The binder covers a patch of Transport-associated protein, from Pseudomonadota, formed by one face of a helix and the adjoining loop and strand. Charged side chains cluster at one end of this helix, and a methionine, a tryptophan and an isoleucine lie toward the other.

Target sequence: MQTRYKLFTFSILLMSILTLSGCENYAEKTHESWVTPPPGAVYDDSTIFARITQAVQSDPVLQGAKVEIKVNDGNVVLSGTVNNEDQLTRVNMHTWIVDGVKKVDNQIVKK

Starting design, a helical minibinder of 92 residues: SLADKFLRMLEEFAEENKDEEDLEKVSRRIMRSIFEFLNEHPEEARRSPENRRVMKAILDFARFLAEEAEENGKAYAPEEFLEIFREILEAQ

Structure prediction before any mutation:
Amino acid sequence: MQTRYKLFTFSILLMSILTLSGCENYAEKTHESWVTPPPGAVYDDSTIFARITQAVQSDPVLQGAKVEIKVNDGNVVLSGTVNNEDQLTRVNMHTWIVDGVKKVDNQIVKK
Amino acid sequence: SLADKFLRMLEEFAEENKDEEDLEKVSRRIMRSIFEFLNEHPEEARRSPENRRVMKAILDFARFLAEEAEENGKAYAPEEFLEIFREILEAQ
Repeated sequence: MQTRYKLFTFSILLMSILTLSGCENYAEKTHESWVTPPPGAVYDDSTIFARITQAVQSDPVLQGAKVEIKVNDGNVVLSGTVNNEDQLTRVNMHTWIVDGVKKVDNQIVKK
Repeated sequence: SLADKFLRMLEEFAEENKDEEDLEKVSRRIMRSIFEFLNEHPEEARRSPENRRVMKAILDFARFLAEEAEENGKAYAPEEFLEIFREILEAQ
């Protein structure tokens, strides 16, 4: 009970910043007529590659990591080097959240 | 269902890690388990609207745990994961 209220409060606050930007941003932009994101992004390999690349490059925690990304038919292969487990986890997360990703083969080596 | 399978994974994880006192190690283990779970499920199971909502909740759960560790230095005990995920799933 106590944990639920505390997590609910933290989840609302954090999800208001992060989830609202993602999920409610769609609802707010398309309110009353369109609740699903438009199919404007074709989920071809080049779009998946670009979105993963942007997410990795935009993450300041990933400074110093060298991430190579290959995408084939929604199958992503990640290679290169990271400096710690936190960087490895974040690269995995950025990859999986991209629509169209079917599988992830992470070959990244921790230095 | 996909949600039931993930909840069972969390229950098994909690039992397997109930005696682990190093919560940062637990945090690394749960992240690995989440990504293995995602790779083990067919893409066709991800096409239904319900399963896509569950997938988003799984990813939001992973993001929540990672951000709590980074921003607050907080790692959660393995027995807390199931309730955290349920709250995230219900908020979808």

All structures and binding outcomes described here are computed, not measured. Each mutant is made from the running best and compared with it.

## Mutant 1: M55K, I58F, F64Y

All three mutations fall in binder helix 4, where Phe64 touches target Leu14 and neither Met55 nor Ile58 has a consistent target partner. Once they are adopted, the binder is predicted to bind more tightly, and this mutant becomes the running best.

In a shifted pose, Lys55 lies against target Trp96, while Phe58 and Tyr64 make no lasting contact. Binder Arg46 also nears the like-charged target Lys102. The lysine's aliphatic stem may help cover the tryptophan ring, but no single mutation can be credited.

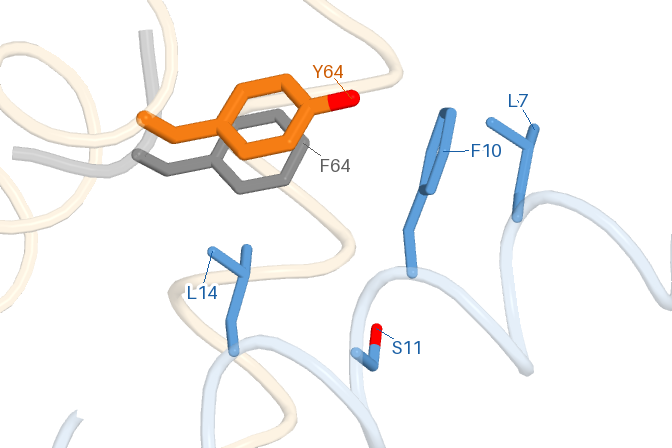
F64Y with target Leu7, Phe10, Ser11 and Leu14, showing the old side chain in gray, the new in orange and target residues in blue. Throughout, dashed lines are the polar contacts of just the one model drawn; some don't hold up in repeat predictions, and the text doesn't count them.

## Mutant 2: A69K

Ala69, in binder helix 4, has no regular contact with the target. It would seem that A69K leaves predicted affinity higher, and it is carried forward. The pose adjusts, and Lys69 grazes target Asp86. Attraction between their opposite charges plausibly contributes.

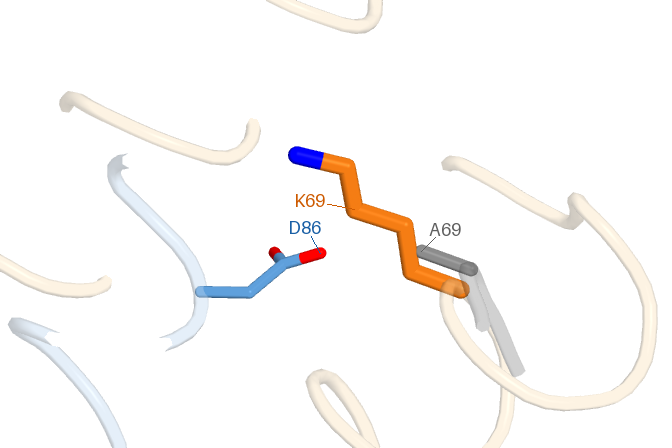
A69K with target Asp86.

## Mutant 3: E70D

Glu70, in binder helix 4, forms a salt bridge with target Arg90. In the modelled complex, E70D is an affinity-reducing change and is not kept. The binder shifts, and Asp70 finds no stable partner. Aspartate retains the charge but is one methylene shorter, probably too short for the bridge.

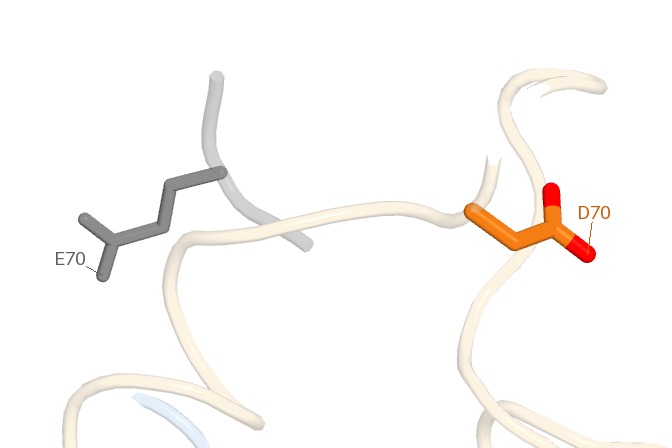
E70D, with the old binder superposed on the new pose and no target residue near enough to draw.

## Mutant 4: F35M

Phe35, in binder helix 2, nestles against target Asn92, Met93 and Trp96. F35M is predicted to impair binding severely and is discarded. The mutant cannot be placed reliably on the target. Methionine is hydrophobic, but its flexible chain may be a poor substitute for a broad, rigid ring.

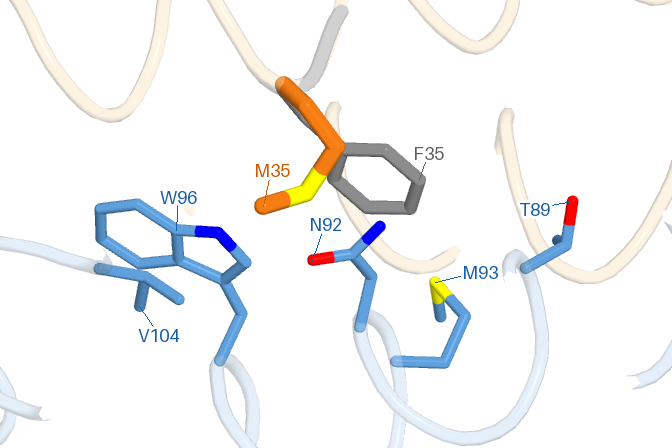
F35M superposed on the earlier pose, with target Asn92, Met93 and Trp96.

## Mutant 5: R28E, F35M, L38S

Along binder helix 2, Arg28 meets target Glu85, Phe35 meets target Asn92, Met93 and Trp96, and Leu38 also touches that tryptophan. For this mutant, the computed strength of binding shrinks sharply, and the running best stands.

No dependable pose emerges. Charge reversal near target Glu85 and reduced hydrophobic cover for Trp96 could both hurt, but F35M alone already causes a large predicted loss.

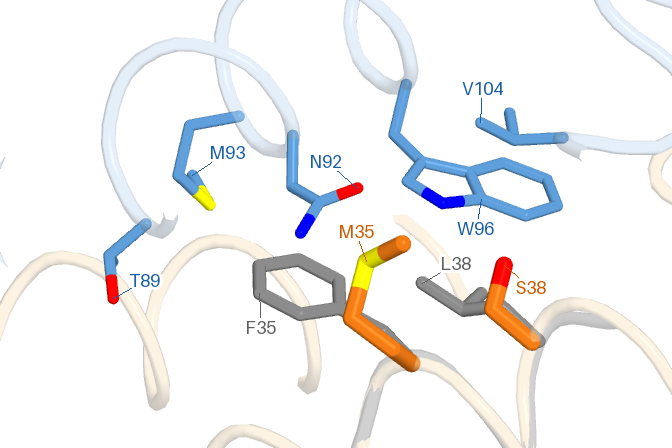
F35M and L38S superposed on the earlier pose, with target Asn92, Met93 and Trp96.

## Mutant 6: N39Q

Asn39, in binder helix 2, rests against target Trp96 and hydrogen-bonds to the backbone of target Val104. With N39Q in place, the binder is expected to bind far more loosely, so Asn39 stays. Gln39 keeps the hydrogen bond in a shifted pose but loses the tryptophan contact, suggesting that the longer amide cannot satisfy both.

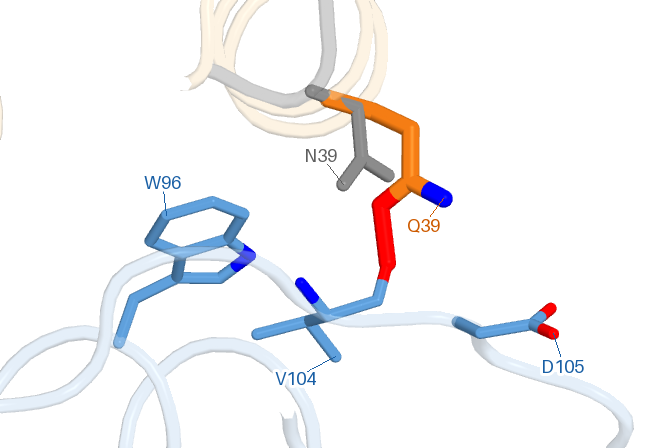
N39Q with target Trp96, Val104 and Asp105, the old binder superposed on the new pose.

## Mutant 7: E70Q

E70Q removes the charge from binder Glu70, the salt-bridge partner of target Arg90. The mutation appears to leave predicted affinity much lower and is dropped. The pose moves, and Gln70 reaches Arg90 with a hydrogen bond in place of the salt bridge. Together with E70D, this suggests that both charge and reach matter.

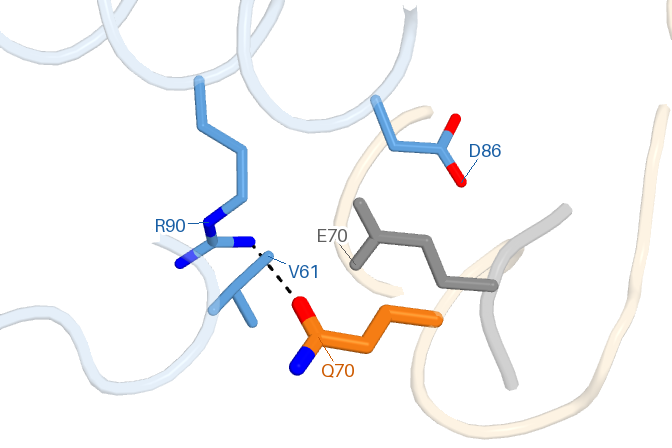
E70Q with target Val61, Asp86 and Arg90.

## Mutant 8: F35Q

F35Q puts a polar amide where binder Phe35 meets target Asn92, Met93 and Trp96. For the computed complex, this is a strongly affinity-reducing change, and Phe35 is retained. The binder's placement becomes uncertain. As with methionine, loss of the aromatic surface is the likely cause.

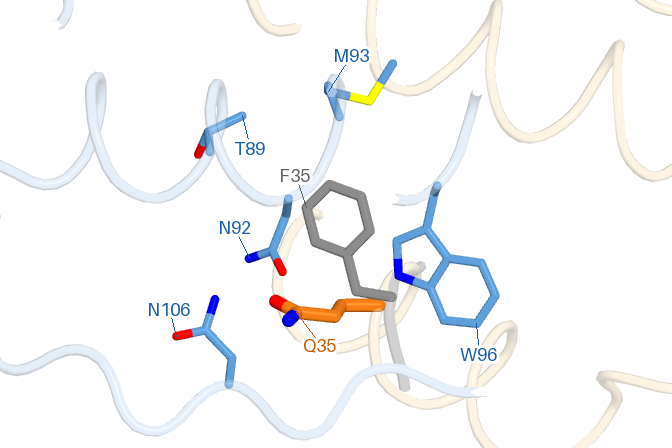
F35Q superposed on the earlier pose, with target Asn92, Met93 and Trp96.

## Mutant 9: N39R

N39R places a long, cationic side chain where binder Asn39 contacts target Trp96 and the Val104 backbone. By prediction it greatly impairs binding, and it is set aside. No trustworthy arrangement of the complex results. Arginine, like glutamine, may be too long for this site.

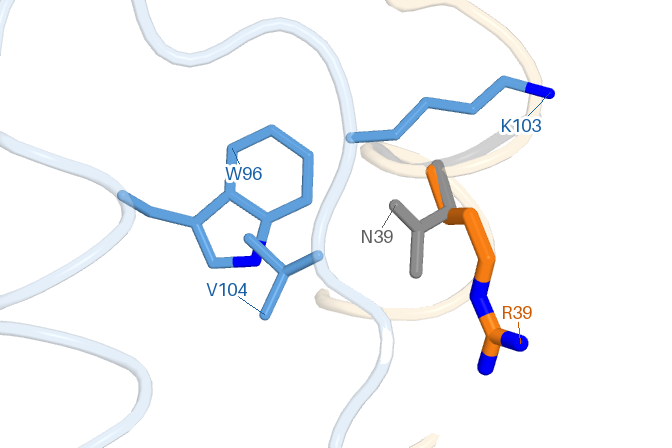
N39R superposed on the earlier pose, with target Trp96, Lys103 and Val104.

## Mutant 10: K55F

In the running best, Lys55 of binder helix 4 brushes target Trp96 and Val101. For K55F, the modelled strength of binding falls steeply, and Lys55 remains.

Phe55 lies against Trp96, but the pose shifts and the light contact with Val101 disappears. Touching the tryptophan is evidently not enough, and a slender chain with a polar tip may better suit this spot beside the target loop.

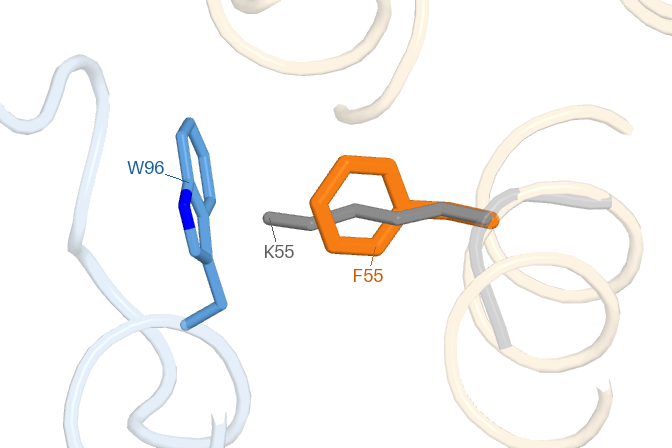
K55F with target Trp96, the old binder superposed on the new pose.

## Mutant 11: N39M, R46Q, K69Y

Binder Asn39 engages target Trp96 and Val104, Arg46 in binder helix 3 lies against target Lys102, and binder Lys69 just reaches target Asp86. Once all three are replaced, the binder is predicted to hold the target much more loosely, and none of the mutations is kept.

The pose is too uncertain to assign contacts. Methionine cannot make the asparagine's hydrogen bond, and tyrosine lacks the lysine's charge. These losses may outweigh any relief of repulsion near target Lys102, though the effects cannot be separated.

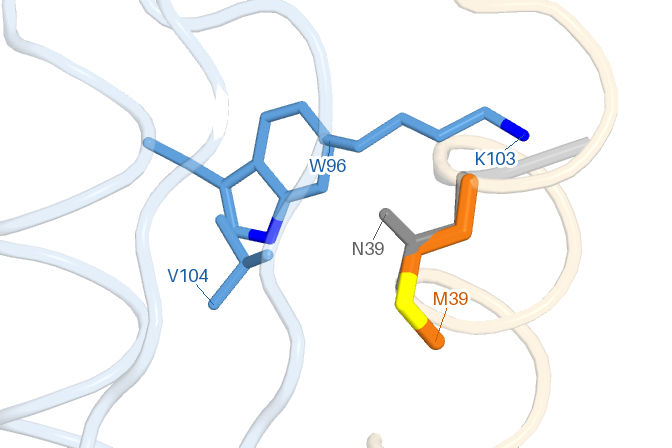
N39M superposed on the earlier pose, with target Trp96, Lys103 and Val104.

## Mutant 12: F35V, L59Y, D60A

Binder Phe35 sits against target Asn92, Met93 and Trp96. In binder helix 4, Leu59 touches target Trp96 and Ile97, while Asp60 has no persistent contact. Together the mutations seem to leave computed affinity far lower, and they are rejected.

The binder docks differently, with Val35 on target Met93 and Ile97, Tyr59 on target Asp86, Thr89 and Arg90, and Ala60 unengaged. Shrinking one hydrophobic side chain while enlarging another probably disrupts the fit around Trp96.

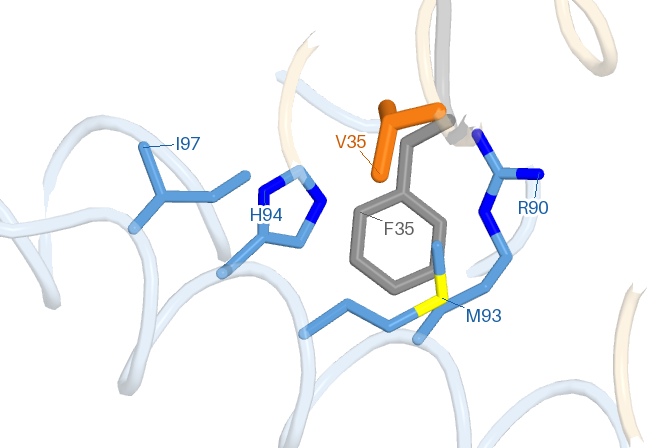
F35V with target Arg90, Met93, His94 and Ile97, the old binder superposed on the new pose.

## Mutant 13: R28K

Arg28, in binder helix 2, leans on target Glu85. In the predicted complex, R28K reduces affinity greatly and is not carried forward. Lys28 still touches Glu85 in a shifted pose, so the contacts do not explain the size of the loss.

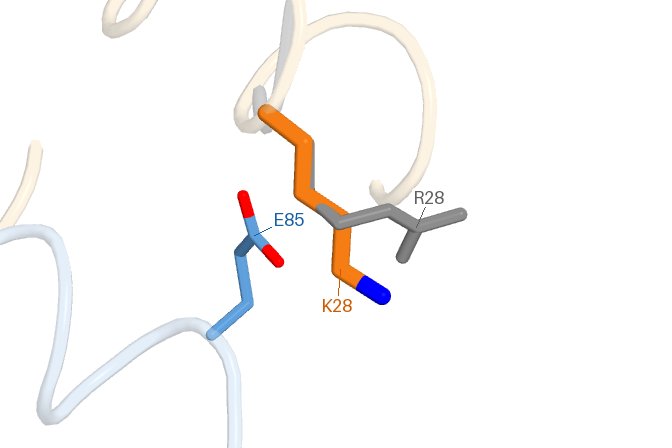
R28K with target Glu85, the old binder superposed on the new pose.

## Mutant 14: L38Y, R46K, A62V

Binder Leu38 contacts target Trp96, binder Arg46 contacts target Lys102, and Ala62 in binder helix 4 skims target Met93. The combination is expected to impair binding heavily, leaving the running best unchanged. No credible pose is obtained. Larger side chains at binder positions 38 and 62 may crowd the target helix, but none of these mutations is tested alone.

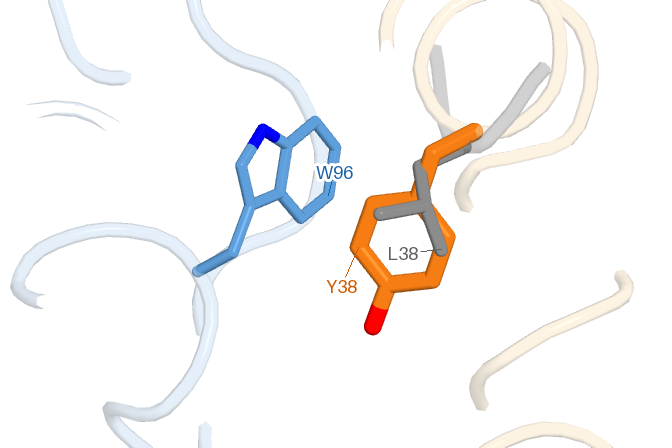
L38Y superposed on the earlier pose, with target Trp96.

## Mutant 15: L2F

Leu2, in binder helix 1, makes no sustained contact with the target. For L2F, the predicted strength of binding grows substantially, and this mutant becomes the running best.

Phe2 has no regular target partner either. Elsewhere, binder Pro42 now touches target Lys102, binder Glu43 forms a salt bridge with that lysine, and binder Arg52 meets target Gly40. The effect is presumably indirect, perhaps through altered packing among the binder's helices.

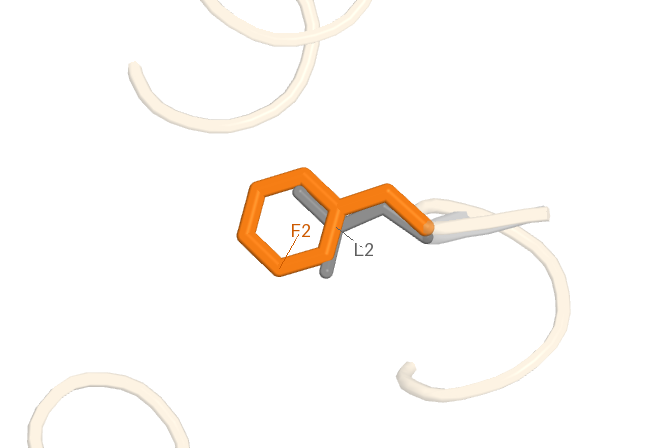
L2F, with the old binder superposed on the new pose and no target residue near enough to draw.

## Mutant 16: N39Q

N39Q is now made in the Phe2 background, where binder Asn39 still contacts target Trp96 and the Val104 backbone. With this mutation, the binder is modelled as binding far more loosely, and Asn39 is kept. This time the pose cannot be established reliably. The repeated loss supports a requirement for the shorter amide.

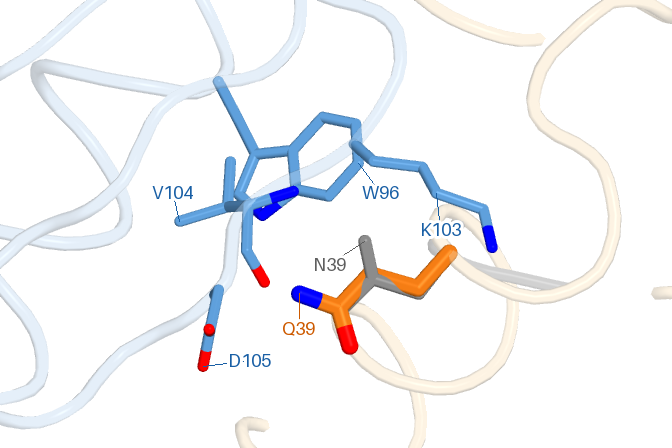
N39Q superposed on the earlier pose, with target Trp96, Lys103, Val104 and Asp105.

## The final design

Mutant 15 is the overall best. It carries L2F, M55K, I58F, F64Y and A69K, and is predicted to bind far better than the starting design, with a confidently modelled interface.

Final sequence: SFADKFLRMLEEFAEENKDEEDLEKVSRRIMRSIFEFLNEHPEEARRSPENRRVKKAFLDFARYLAEEKEENGKAYAPEEFLEIFREILEAQ

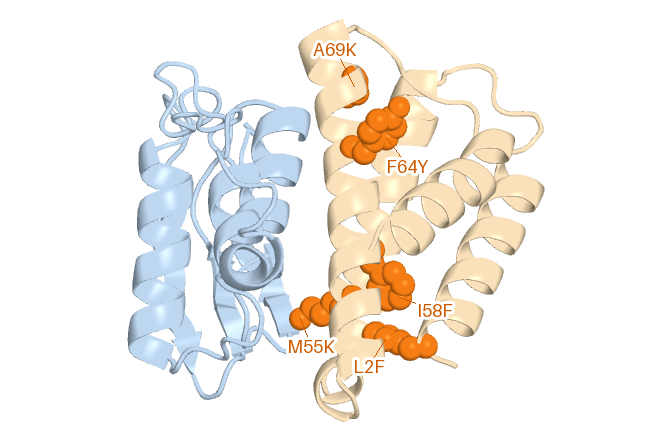
The final complex, with the target in pale blue, the binder in pale orange and side chains that differ from the start as orange spheres.

## What the target wants from a binder

The predictions favor a closely fitted hydrophobic centre over target Met93, Trp96 and Ile97. Binder position 35 calls for phenylalanine's ring, and position 39 for asparagine, which touches Trp96 while hydrogen-bonding to the target Val104 backbone. Binder Leu38, Leu59 and Ala62 complete this centre, although they are varied only in combination. At position 55, lysine is preferred to phenylalanine, and in the final model it lies along Trp96 and hydrogen-bonds to the target Val101 backbone.

Around this centre, the predictions favor complementary charges: binder Glu70 for target Arg90, binder Lys69 for target Asp86, and binder Arg28 for target Glu85. The final model also pairs binder Arg32, Glu43 and Arg52 with target Glu85, Lys102 and Asp99, respectively, though no mutant tests these bridges. Away from the interface, phenylalanine is favored over leucine at binder position 2.

The changes to avoid in the binder are removing the ring at 35, lengthening the side chain at 39, and shortening or neutralizing the acid at 70. Even conservative exchanges such as R28K, N39Q and E70D are predicted to weaken binding.